The target was the Holliday junction branch migration complex subunit RuvA from a candidate division WOR-3 bacterium.

Target sequence: MIEKLKGKILEKKPDSIILDYNNLGLKIFISLNTACRIGNVGSECELYTYLHLQKDEISLYGFYDEEERRFFILLTEISGVGPKGAINILSYFTPEEVREIIINKKAENLKKVPGIGPKKAEAIIFHLKDVFTEKKEYQQKRNELYENALKALMNLGLTKKEAETKLRKVKIENQSLEEIVKQALKE

Starting minibinder: DMQALIDKLKKMMKKALKKGDFERAEAYLLMMLALVGSNKISEKEVEEVVKFLKKFQKEWEEAKKEISQ

Structure prediction before any mutation:
Amino acid sequence: MIEKLKGKILEKKPDSIILDYNNLGLKIFISLNTACRIGNVGSECELYTYLHLQKDEISLYGFYDEEERRFFILLTEISGVGPKGAINILSYFTPEEVREIIINKKAENLKKVPGIGPKKAEAIIFHLKDVFTEKKEYQQKRNELYENALKALMNLGLTKKEAETKLRKVKIENQSLEEIVKQALKE
Amino acid sequence: DMQALIDKLKKMMKKALKKGDFERAEAYLLMMLALVGSNKISEKEVEEVVKFLKKFQKEWEEAKKEISQ
């Protein structure tokens, strides 16, 4: 129902913000990773959102990108994890780090997260392993092209941040390195 | 009166969705969420809103599906 929200940050805590959307103060729960990526009070931000409805709870969750939201949804579907467990995992690990943990079956890393014991860690790995197997191979190839394109842009004089910003909107799939770099430099 | 405001928002959301006006339905939904987050409504009123929103979500998905056909 609600896919994205853009507004001014009125209040910011490690686990939540109040977002001013057209003079509505909306409480949005976030991970620490999202908190680190958005600005401070008084700045504008744009969050991908998920409306969570339970028996006695209405909560709006916010994410810095669609991938974090996707991982949140996948994690909440696992018995015993829930929204708070999913936020805790995404506060300790980025989506990419979670993917690596699942693919390589690193249950010990998941147990570092508060509320995630051995049984939950194994359930998370078991439930999500098939979700990521095909995407692992695709993601590794994509990451290699991305890193090479990033290096090429930086050699042309861009800062790392500038190069990352330009590459964010470029489709990497089915393109050569030269094509990716040309698209990233296009005005 | 919070109950009166809740009842009005419910009606406005239903009307907007029936007309296929998803933008207005979303705007009213956001007003409802702001009301719930204000701590000015009771736990009983929150439970009422949850039941309504679960039904509304199903109707929303059905309405979206019919339009995409």

All structures and binding outcomes described here were predicted by computation rather than measured.

The first step mutated the binder from E to W at position 26 and V to I at position 50, which was predicted to weaken binding. E26, on helix 2, had only grazed target M1, I2 and E3, while V50, on helix 3, sat against target K55 and I58. Both replacements were larger, but the variant could not be placed reliably, so crowding remained a guess.

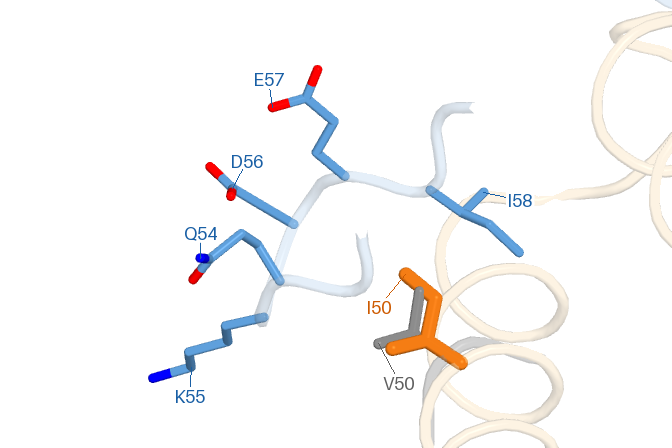
V to I at position 50 near target K55 and I58, with the old side chain gray, the new one orange and target residues blue. Only one of the repeated predictions is pictured each time, with dashes for its possible hydrogen bonds; only those that persist from model to model count as bonds in the text.

Carrying E to I at position 26 and Q to Y at position 57, the binder formed a weaker predicted interaction than the current lead, still the starting design. Q57 had rested against target M1, close to where E26 lay. No dependable binding mode emerged to show which mutation was responsible.

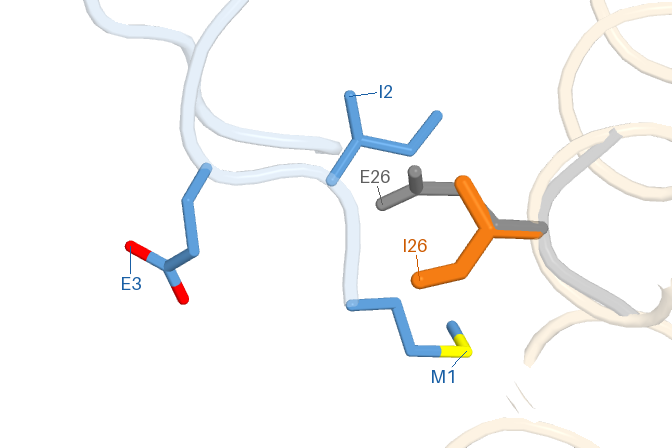
E to I at position 26 beside target M1, I2 and E3, with the variant laid onto the earlier design's pose.

With L to E at position 30 and V to F at position 50, predicted affinity fell. L30 had occupied a hydrophobic patch formed by target I2, L5 and Y21. The variant's placement was uncertain, but burying a carboxylate there would probably be costly, and the ring at 50 may have added to the trouble.

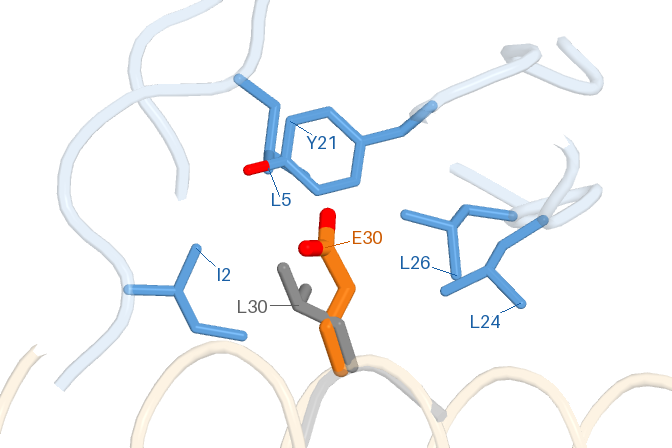
L to E at position 30 near target I2, L5 and Y21, with the variant laid onto the earlier design's pose.

Mutating L to F at position 30 and A to S at position 34 also weakened predicted binding. A34 had made only glancing contact with target G25 and L26. Again there was no trustworthy arrangement to inspect. Since phenylalanine kept position 30 hydrophobic, shape may have mattered too, although the serine could not be excluded.

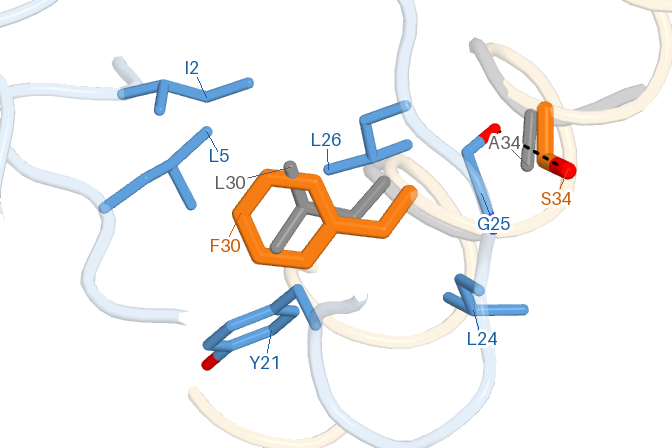
L to F at position 30 and A to S at position 34 near target I2, L5, Y21, G25 and L26.

With E to Y at position 26 and L to V at position 33, the binder's predicted interaction roughly matched that of the current lead. Y26 lay against target I2 and hydrogen bonded to the backbone of target K4, while V33 kept the leucine's contact with target L51. Position 26 could evidently hold a ring, but the pair brought no net gain and was not kept.

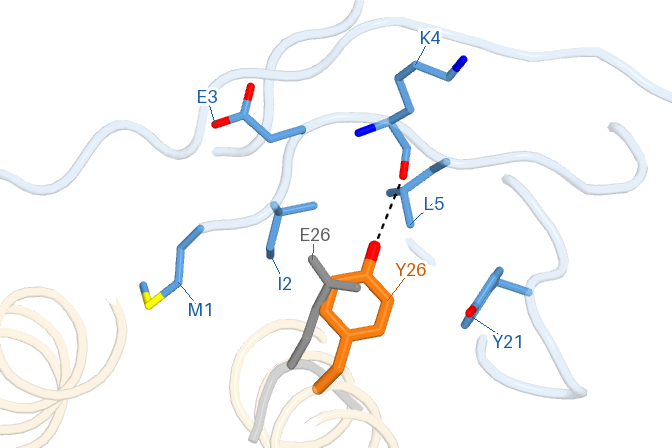
E to Y at position 26 beside target I2 and K4.

When the binder carried K to Q at position 8 and E to D at position 48, its predicted affinity rose. Neither position, on helices 1 and 3 respectively, touched the target consistently before or after, so the contacts did not explain the gain. This variant became the current lead.

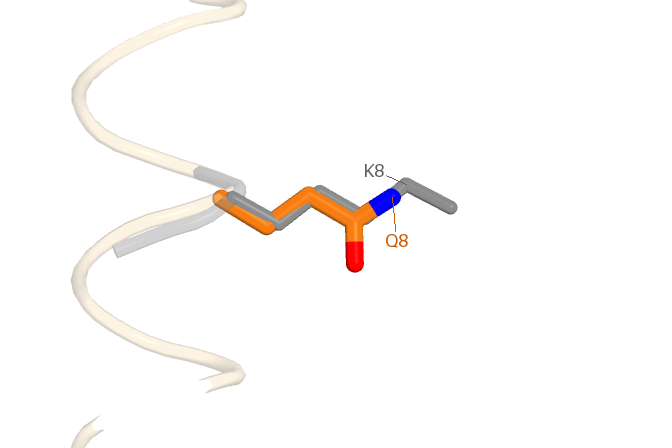
K to Q at position 8, with no target residue close enough to be drawn.

The next step, A to K at position 34 and K to F at position 54, was predicted to weaken binding. In the current lead, A34 sat against target L24; the lysine instead met target G25 and hydrogen bonded to its backbone. F54 kept the old contact with target L53 and added target Q54. The new contacts did not explain the decline, though losing the fit against L24 may have contributed.

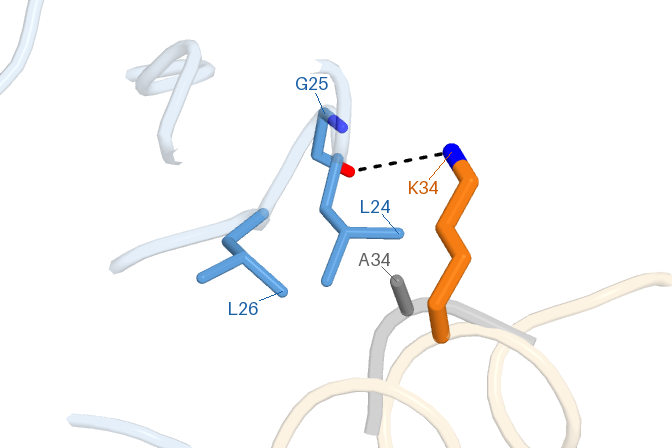
A to K at position 34 beside target L24, G25 and L26.

Carrying E to Q at position 26 and L to S at position 29, the binder formed a far weaker predicted interaction than the current lead and had no well-defined position on the target. E26 had been touching target I2, and L29 had covered target M1, I2 and L51. I suspected the serine, which stripped away hydrophobic surface, more than the conservative glutamine, but they were not tested apart.

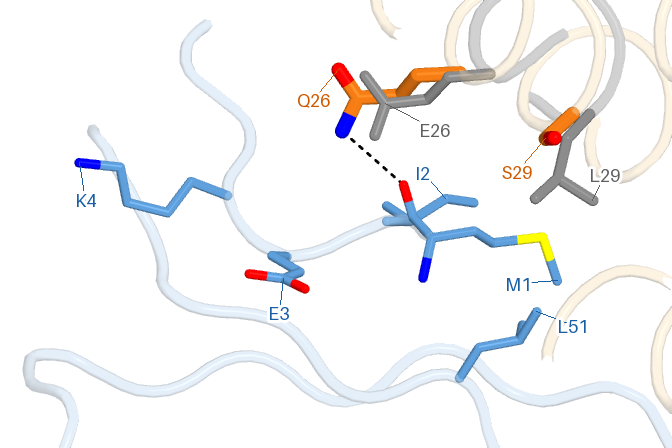
E to Q at position 26 and L to S at position 29 near target M1, I2 and L51.

With L to Y at position 33 and L to N at position 53, predicted affinity dropped sharply. Binder L33 had met target L51, and binder L53 had nestled against target L53 and I58. The modelled complex was unreliable, but a bulky phenol and a small polar amide both seemed poor substitutes at these leucine-rich contacts.

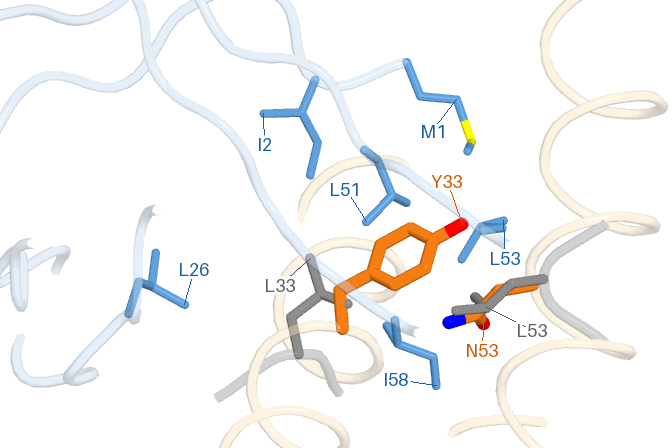
L to Y at position 33 and L to N at position 53 near target L51, L53 and I58, with the variant laid onto the earlier design's pose.

A single mutation, G to Q at position 37, greatly improved predicted binding. The glycine, on helix 2, had made no lasting contact, whereas Q37 lay along target K27 and hydrogen bonded to its backbone. Strand backbones can offer unpaired polar groups, which an amide is well suited to meet. Elsewhere, binder L33 reached target L60 and binder E47 met target K55 and D56, while binder A34 left target L24. The gain belonged to this mutation, probably through both its own contacts and that adjustment, and the variant became the current lead.

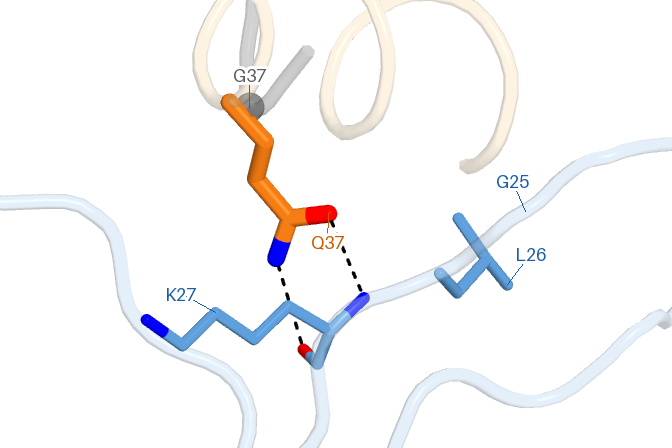
G to Q at position 37 beside target G25, L26 and K27.

Bearing L to D at position 29 and L to F at position 30, the binder made a much weaker predicted interaction than the current lead. D29 still touched target M1 and I2 and gained a hydrogen bond to the I2 backbone. F30 retained target I2, L5 and Y21 and added target L26. Binder K54 picked up target Q54, while binder E47 lost target K55. Burying a charge at 29 probably cost more than the hydrogen bond repaid, although F30 had now appeared in two weaker variants.

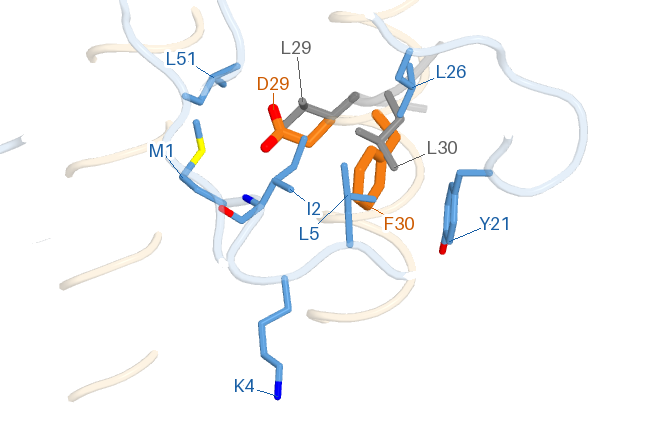
L to D at position 29 and L to F at position 30 near target M1, I2, L5, Y21 and L26.

When the binder carried Q to M at position 37 and E to R at position 43, predicted affinity held about steady. M37 lay against target L26 and K27 but lacked the backbone hydrogen bond. On helix 3, R43 turned a like-charge approach to target D56 into a salt bridge, although binder E47 now sat near that same acid. Gains and losses may have cancelled, and neither mutation was kept.

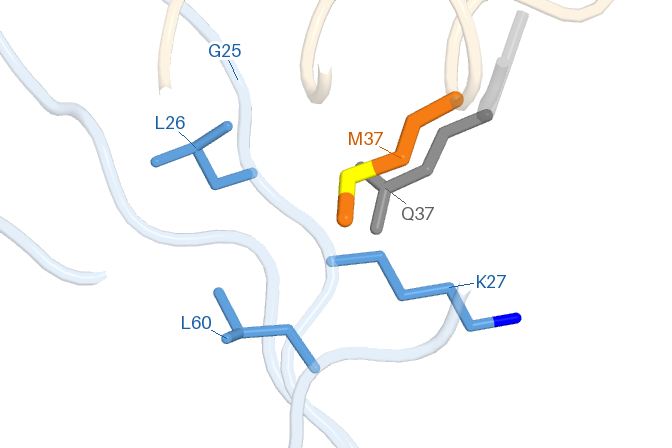
Q to M at position 37 beside target L26 and K27.

Mutating L to I at position 33 and E to K at position 43 improved predicted binding. I33 contacted target L51, where the leucine had been meeting target L60. K43 made no persistent contact, but it removed a negative charge from beside target D56, even though binder E47 again lay close to it. Better shape, less repulsion or both could have accounted for the gain. This variant became the current lead.

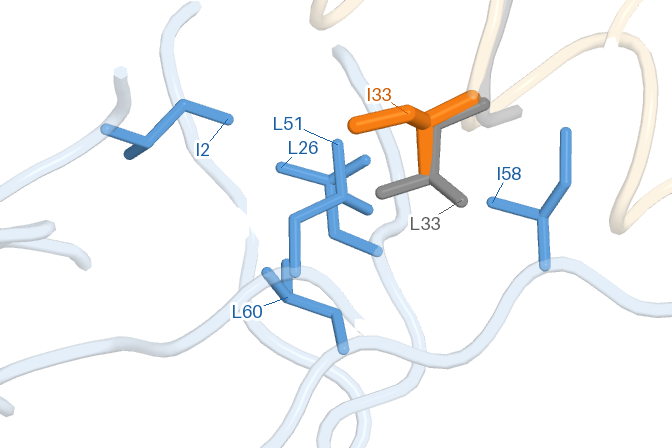
L to I at position 33 near target L51 and L60.

Carrying E to R at position 47 and W to F at position 60, the binder formed a predicted interaction about equal to that of the current lead. R47 kept the contacts with target K55 and D56 without the like-charge pairing, and F60 stayed against target M1. Binder E26 and E61 gained hydrogen bonds to the backbones of target I2 and M1 respectively, and binder L29 reached target L51. These apparent gains brought no clear benefit, and the pair was set aside.

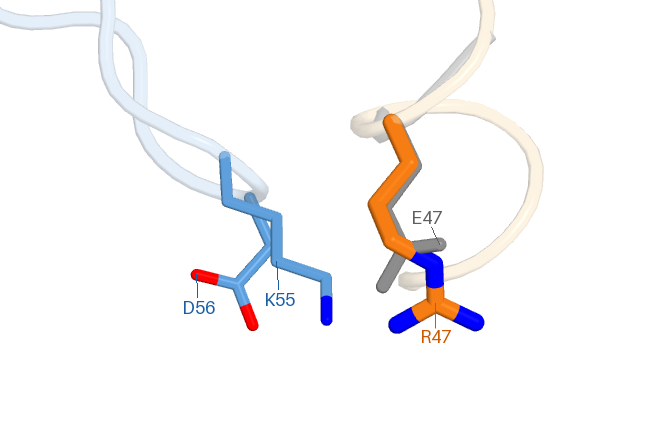
E to R at position 47 beside target K55 and D56.

With I to L at position 33 and Q to M at position 37, predicted affinity fell. L33 still met target L51, while M37 again traded the backbone hydrogen bond for contact with target L26. Binder A34 regained target L24, but binder M31 lost it, and binder E26 left target I2. The missing hydrogen bond was a plausible cause, this time with no new salt bridge to offset it, but the return to leucine could also have mattered.

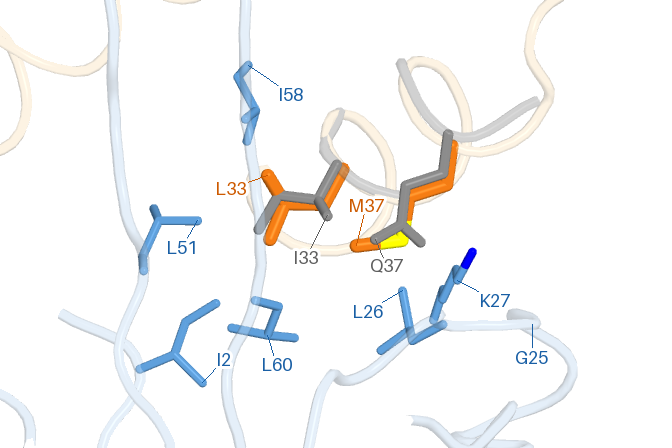
I to L at position 33 and Q to M at position 37 near target L26, K27 and L51.

On its own, Q to D at position 37 weakened predicted binding. D37 preserved the hydrogen bond to the backbone of target K27 but no longer lay against that residue. The bond alone was apparently not enough, and glutamine's extra length or its neutrality probably counted too.

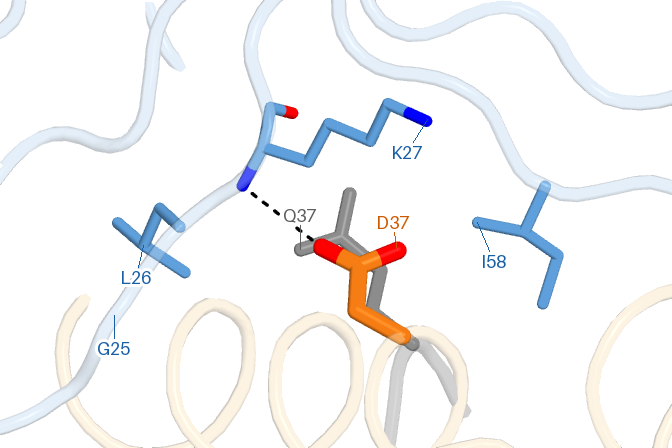
Q to D at position 37 beside target K27.

The best design overall combined K to Q at position 8, L to I at position 33, G to Q at position 37, E to K at position 43 and E to D at position 48. It was predicted to bind far better than the starting design, with a confidently modelled interface.

Final minibinder: DMQALIDQLKKMMKKALKKGDFERAEAYLLMMIALVQSNKISKKEVEDVVKFLKKFQKEWEEAKKEISQ

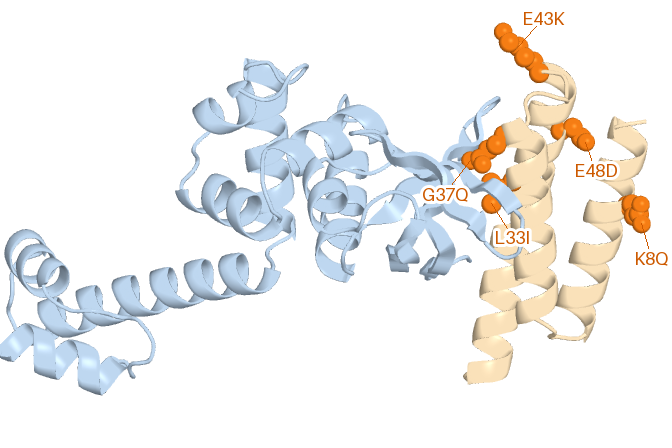
The final complex, with the target pale blue, the binder pale orange and the side chains that differ from the start as orange spheres.

The predictions favored a largely hydrophobic face across binder helices 2 and 3. L29 and L30 covered the target's M1, I2, L5 and Y21, M31 met target L24, and I33 met target L51. Binder V36, V49, V50 and L53 gathered around target I58 and L53, while binder F56, Q57 and W60 surrounded target M1. The clearest single preference was glutamine at 37, long enough to lie along target K27 and polar enough to bond to its backbone.

The predictions also leaned toward aliphatic side chains at 29, 30, 33 and 53, a small residue at 34, valine at 50 and no acid at 43 near target D56, though all of this came from paired mutations. They argued against polar or charged residues in the hydrophobic patch and against rings at 30, 33 or 50, even where a substitution added contacts.